User: How can a nanobody cover a surface where exposed methionines, leucines and aromatic rings lie among charged and amide groups? It must bury the greasy parts without stranding the polar ones. My target is a MORN repeat-containing protein from Desulfurivibrio.

Target: MGSDTICLPNGTEYSGEMQNDKPHGWGTLVDGSGNRYEGEFKEGKMDGKGTLTQVDGMVYQGEFKDNMFHGKGTLIQPDNCRYDGEFARNRFNGLGRLVQADGSKWEGEFTEGAINGLGTITMPDGQQIPGRFKNGKFETI

Starting nanobody: QVQLQESGGGLVQAGGSLRLSCAASGNPNSFNLEGWYRQAPGKEREFVAAINVFGMPNYADSVKGRFTISRDNAKNTVYLQMNSLKPEDTAVYYCASINGPYWGQGTQVTVSS

Computed backbone of the complex, before any changes:
Amino acid sequence: MGSDTICLPNGTEYSGEMQNDKPHGWGTLVDGSGNRYEGEFKEGKMDGKGTLTQVDGMVYQGEFKDNMFHGKGTLIQPDNCRYDGEFARNRFNGLGRLVQADGSKWEGEFTEGAINGLGTITMPDGQQIPGRFKNGKFETI
Amino acid sequence: QVQLQESGGGLVQAGGSLRLSCAASGNPNSFNLEGWYRQAPGKEREFVAAINVFGMPNYADSVKGRFTISRDNAKNTVYLQMNSLKPEDTAVYYCASINGPYWGQGTQVTVSS
Repeated sequence: MGSDTICLPNGTEYSGEMQNDKPHGWGTLVDGSGNRYEGEFKEGKMDGKGTLTQVDGMVYQGEFKDNMFHGKGTLIQPDNCRYDGEFARNRFNGLGRLVQADGSKWEGEFTEGAINGLGTITMPDGQQIPGRFKNGKFETI
Repeated sequence: QVQLQESGGGLVQAGGSLRLSCAASGNPNSFNLEGWYRQAPGKEREFVAAINVFGMPNYADSVKGRFTISRDNAKNTVYLQMNSLKPEDTAVYYCASINGPYWGQGTQVTVSS
């Protein structure tokens, strides 16, 4: 299995392992703006474990499937908001922990990017409040 | 705070084409628009297409070969070109952001037989 550097459309450059003239195995992708992916590829797609670093400071480290965040991963925003947990099709989905810049957090269920279901809110002062989010409303239990 | 605005929907006969646009406004932190979903009356919202920062697309099987997603990073805008439209494509189409529950108000696409 060979390792090559190739130019893709729009100025994106791939360096890494290839199969059937497609990225496959471990490689690095850098576009003209400086956005970077390093990790596994399958049939020309980001698929497996990897790290995406955007020029705006966003970092995702975790699993990918079909070029999308999938499975378990960590997303760090430039404002230091962080998510650790499950993803489906790029969005928070399943169990996870979201930590805001002020130190508050939610540990629990997410659906299509949103807090939804059972979990626990931790306030910036450390107070923990178990409950349920449904339709944007939090109810203590 | 992010506001998402879909446009380009309408009424079209089967076999026709439409081009949807989604633009972000307000204060969209580090996040770019990532894709399109749709919801027909009485059905669950379903994935249509997504595109990453490198311009690499992913499509639902039901739209492959007929729809094309693209993005303009300079304009922070994502497009969905819909060709060979079928009555089954009738739905409200929503764009979505990756790092939050942000959805637009949606744009209606109606495909008459």

Advisor: That takes both matching shape and well-placed hydrogen bonds. All structures and binding outcomes here are computed predictions, not measurements. Numbering runs sequentially along each chain, without an antibody scheme.

User: Binder N58 contacts target D66 and M68, N99 hydrogen-bonds to target Q77, and Y102 grazes target R91. Is N58S with N99P and Y102T an upgrade?

Advisor: Yes, a large predicted upgrade, so this mutant becomes the template for further edits. P99 trades the hydrogen bond for packing against target L75 and F92, while S58 and T102 keep the old contacts. Proline may stiffen CDR3 and cover hydrophobic surface, though its contribution isn't isolated.

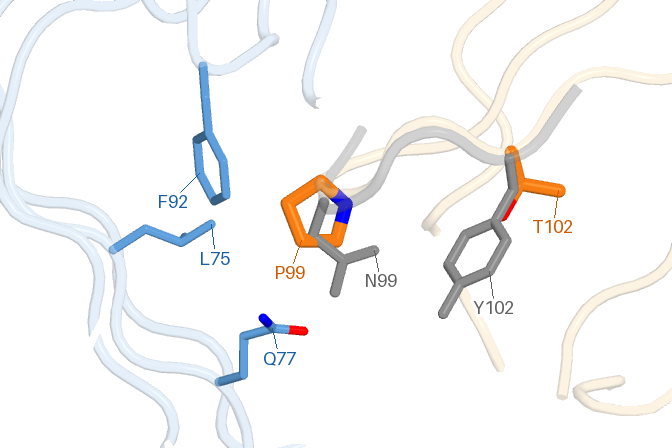
N99P and Y102T with target L75, Q77 and F92; old side chains are gray, new ones orange and target residues blue. In every panel, a dashed line is a polar contact in that particular model; the text follows the consensus of the predictions, so the two can differ.

User: Binder F31 has no steady partner, S58 bonds to target D66's backbone, and P101 rests on target G113 and A114. Before I order F31T, S58W and P101N, does that mutant bind better or worse?

Advisor: Worse; predicted binding drops. T31 bonds to target Q54 and D56, but W58 loses the backbone bond and N101 makes only glancing contact, which may outweigh that gain.

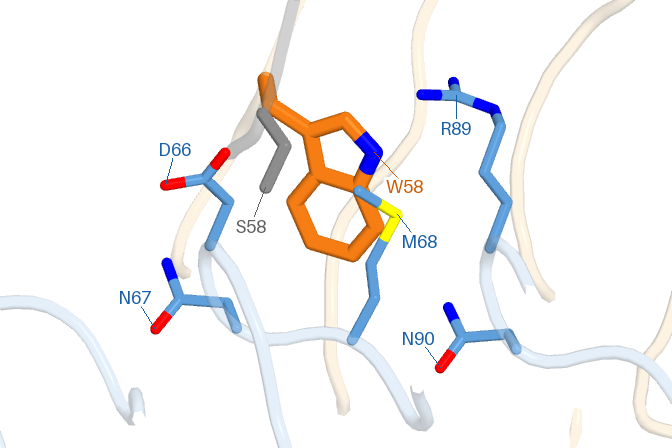
S58W with target D66, N67 and M68.

User: Binder P99 covers target L75 and F92, P101 meets target G113 and A114, and T102 grazes target R91. Do P99A, P101T and T102Y make binding tighter or looser?

Advisor: Looser, by prediction. A99 gains a backbone bond to target N90 but leaves L75, and binder T101 scarcely reaches the target. Removing both prolines probably costs packing and rigidity.

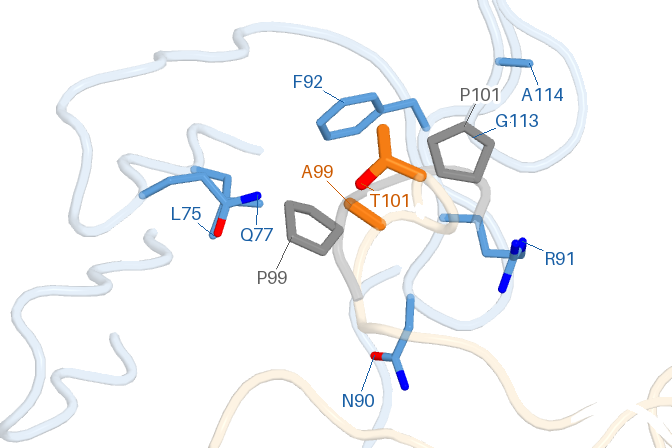
P99A and P101T with target L75, F92 and G113.

User: Binder E34 lacks a steady contact, and P101 still lies against target G113 and A114. Might E34D with P101S bind more poorly?

Advisor: No; it is expected to bind better and becomes the template. D34 hydrogen-bonds to target N90 and forms a salt bridge with target R91, while S101 keeps target A114. The shorter acid may position its charge better.

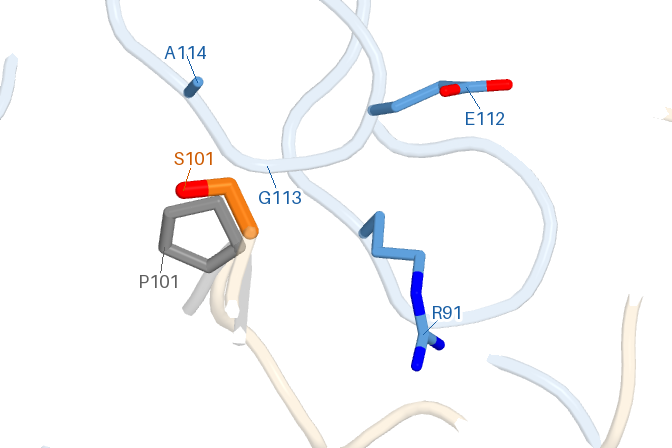
P101S with target R91, G113 and A114.

User: Besides those contacts, binder I98 touches target F69 and N90, and G100 skims target R91, E112 and G113. What do D34S, I98G, G100S and S101P do to the complex?

Advisor: They strengthen it in the prediction, and all carry forward. The salt bridge goes, but G98's backbone bonds to target R91, S100 meets target F92 and bonds to target G113's backbone, and P101 lies against target R91 and G113. Binder N32 and L33 also gain contacts. The loops may settle into a closer fit overall.

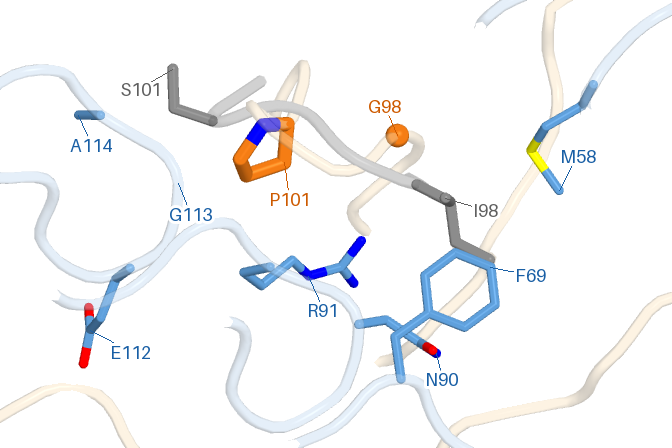
S101P and I98G with target F69, R91 and G113.

User: Binder S34 grazes target R91, N52 skims target M46 and N67, and S58 contacts target D66 and M68. Assess whether S34L, N52H and S58E damage binding.

Advisor: They do; predicted binding suffers greatly. E58 gains a salt bridge with target K45 but loses the D66 backbone bond, and binder N32 and L33 lose hydrogen bonds. The added bulk may displace CDR1.

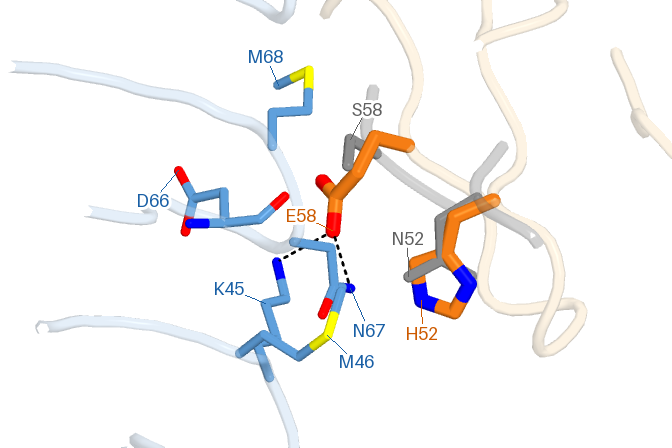
S58E and N52H with target K45, M46 and D66.

User: Binder N32 bonds to target Q54 and D56, A96 grazes target R91, and P99 and S100 share target F92. Are N32Y, A96S, P99G and S100R an upgrade?

Advisor: No, a large predicted downgrade. S96 bonds to target R91 and R100 to target Q100, but binder Y32 and G99 make only faint contact. Losing asparagine's bonds and proline's packing probably dominates.

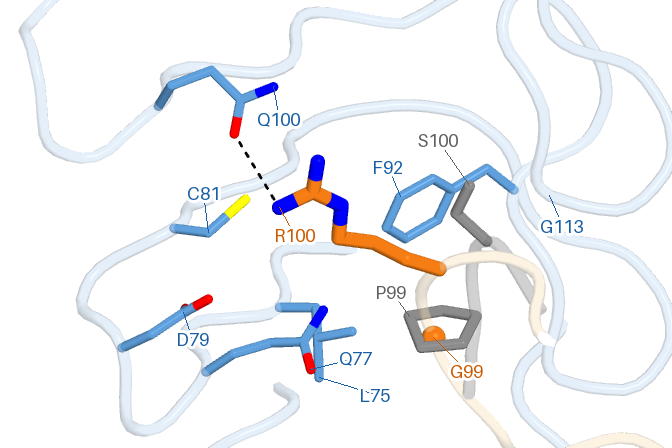
P99G and S100R with target L75, F92 and Q100.

User: Binder L33 touches target F69 and N90, G98 bonds to target R91, and F54 nestles among target L29, Y37, M46 and L52. If I order L33Y, F54M and G98S, is binding better or worse?

Advisor: Worse, as modelled. Y33 and S98 form hydrogen bonds, but M54 loses target Y37, M46 and L52, and binder N32 loses its bonds. A flexible chain may fill this patch less well than a ring.

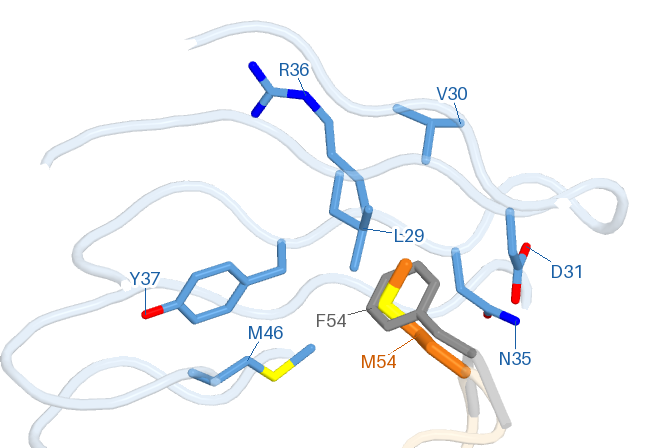
F54M with target L29, Y37 and M46.

User: Binder N32 bonds to target Q54 and D56, L33 covers target F69, N52 skims target M46, and V53 meets target N35 and Q54. Do N32G, L33A, N52E and V53H tighten or loosen binding?

Advisor: They are predicted to loosen it sharply. E52 rests on target M46, but G32 keeps only a backbone bond to target Q54, A33 leaves target F69, and H53 hardly engages. Trimming CDR1 plausibly removes both polar and hydrophobic support.

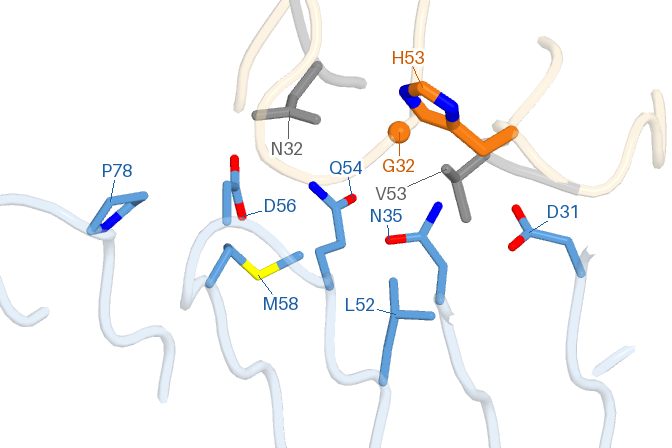
V53H and N32G with target N35, Q54 and D56.

User: Binder L33 and G98 bond to target R91 through their backbones, and M56 spans target L29, M46 and N67. Might L33I, M56L and G98Q bind more poorly?

Advisor: Yes, poorer binding is expected. Q98 bonds to target N90, but both backbone bonds disappear and L56 keeps only target N67. Leucine may lack methionine's reach.

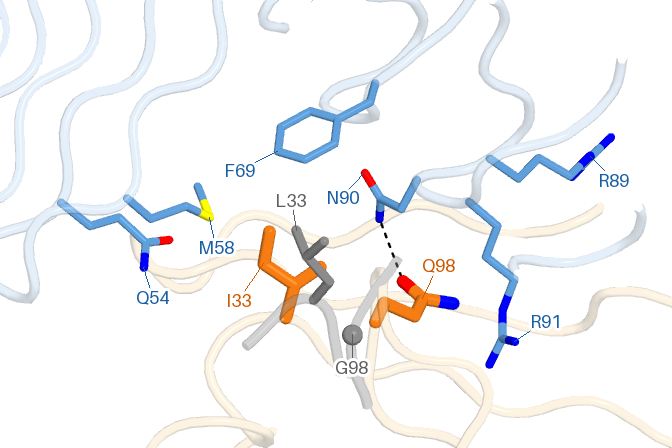
L33I and G98Q with target F69, N90 and R91.

User: Binder L33 contacts target F69, N90 and R91, and S58 bonds to target D66. What do L33V and S58Y do to the complex's strength?

Advisor: They weaken it greatly in the prediction. V33 and Y58 still pack against the target, but both lose their hydrogen bonds, suggesting that packing alone is insufficient here.

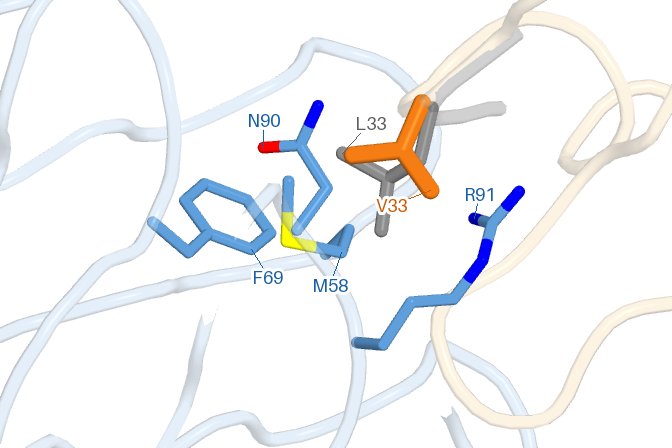
L33V with target F69, N90 and R91.

User: Binder L33 and G98 hold target R91, and F54 fills the patch around target Y37. Assess whether L33Y, F54Y and G98A damage binding.

Advisor: They do; predicted binding suffers badly. No reliable bound arrangement emerges, so contacts cannot explain the result.

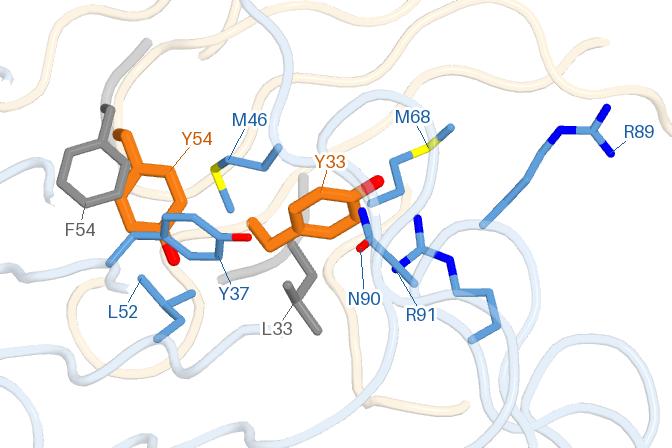
F54Y and L33Y, laid onto the template's pose, with target Y37, M46 and R91.

User: Binder S34 and G35 brush target R91, and F54's partners include target L29 and R36. Are S34W, G35L and F54L an upgrade?

Advisor: No, a steep computed downgrade. W34 finds no steady partner, L35 presses on target R91, and L54 loses target L29 and R36. Binder N32 and L33 each lose a bond, perhaps because the bulk shifts CDR1.

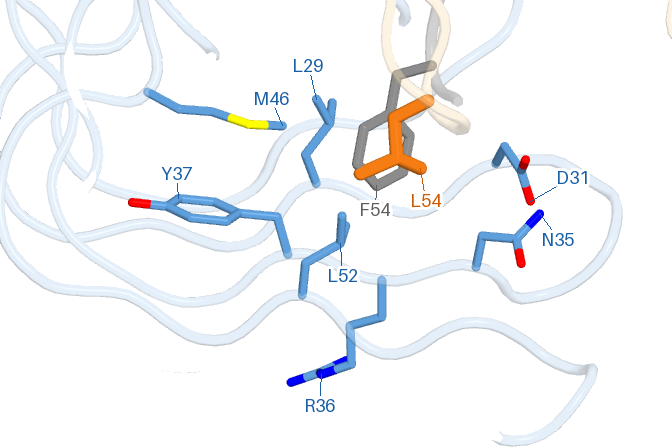
F54L with target L29, R36 and Y37.

User: Binder N52 skims target M46, V53 and F54 share target N35, and S100 bonds to target G113. Would ordering N52S, V53L, F54M and S100L get me better or worse binding?

Advisor: Far worse, by prediction. S52 has no steady contact, L53 leaves target N35, and M54 again loses target Y37 and M46. L100 packs more widely but forfeits its hydrogen bond. That extra packing apparently cannot offset the losses.

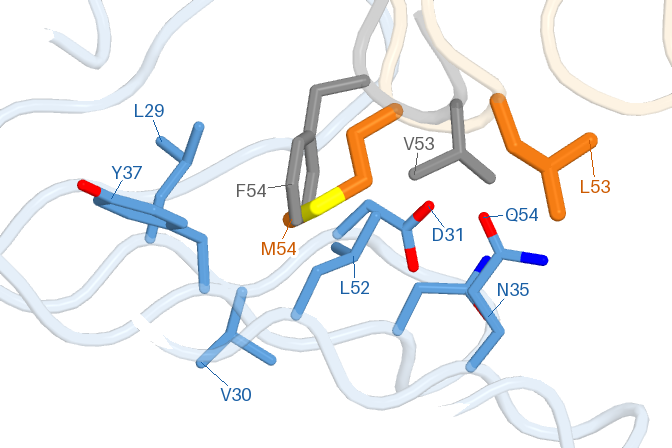
F54M and V53L with target N35, Y37 and Q54.

User: Binder L33 contacts target F69, N90 and R91, P57's backbone bonds to target N67, and P99 covers target L75, Q77 and F92. With L33I, P57A and P99A, is binding tighter or looser?

Advisor: Looser than the template, as modelled. A57 keeps its bond, but I33 loses the one to target R91 while gaining target M58, and A99 retains only target F92. Alanine is probably too small to replace proline's ring at 99.

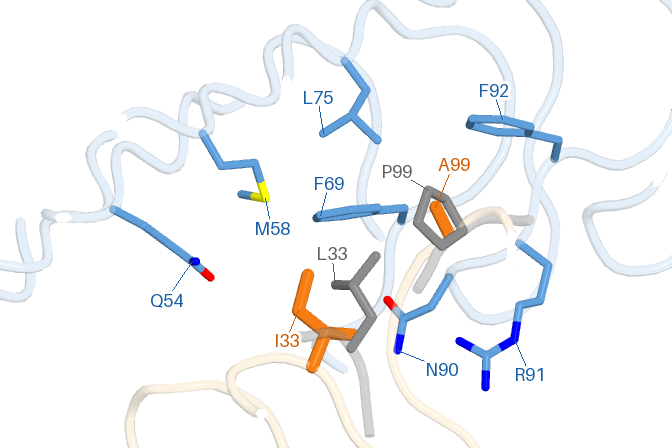
P99A and L33I with target F69, L75 and F92.

User: Binder L33 covers target F69, G35 brushes target R91, and S100 engages target F92 and G113. Might L33A, G35N and S100G bind more poorly?

Advisor: Yes, poorer binding is expected. Binder N35 bonds to target R89 and N90, and G100 to target R91. However, A33 leaves target F69, and the former contacts of binder N32 and S100 vanish, which likely costs more.

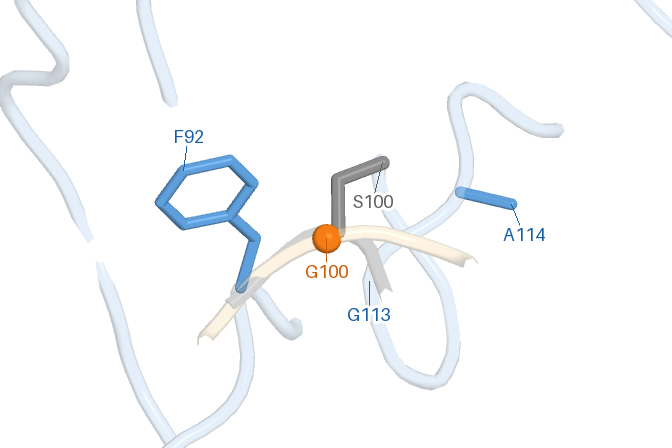
S100G with target F92, G113 and A114.

User: Which design is best overall, and what does this target want?

Advisor: The template carrying E34S, N58S, I98G, N99P, G100S and Y102T. It is predicted to bind far better than the start, with a confidently modelled interface.

Its sequence: QVQLQESGGGLVQAGGSLRLSCAASGNPNSFNLSGWYRQAPGKEREFVAAINVFGMPSYADSVKGRFTISRDNAKNTVYLQMNSLKPEDTAVYYCASGPSPTWGQGTQVTVSS

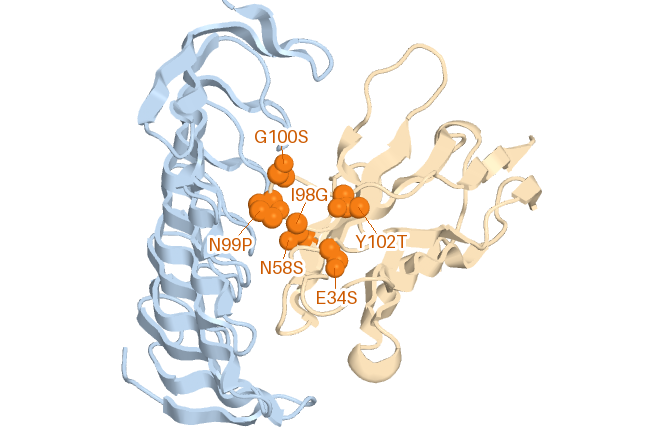
The final complex, target pale blue and binder pale orange, with side chains that differ from the start as orange spheres.

Because edits come in groups, individual preferences are inferences. The predictions favor phenylalanine at binder 54 against target L29, Y37, M46 and L52, with methionine nearby at binder 56. They also favor proline at 99 over target L75 and F92, and leucine at 33 against target F69.

Around that packing, they favor compact hydrogen-bonding residues: binder N32 for target Q54 and D56, and serines at 58 and 100 for the target's backbone. Glycine at 98 joins L33 in offering backbone to target R91.

They disfavor bulk at binder 34 and 58, trimming the packing side chains, and gaining new contacts at the expense of the hydrogen bonds made by binder N32 and L33.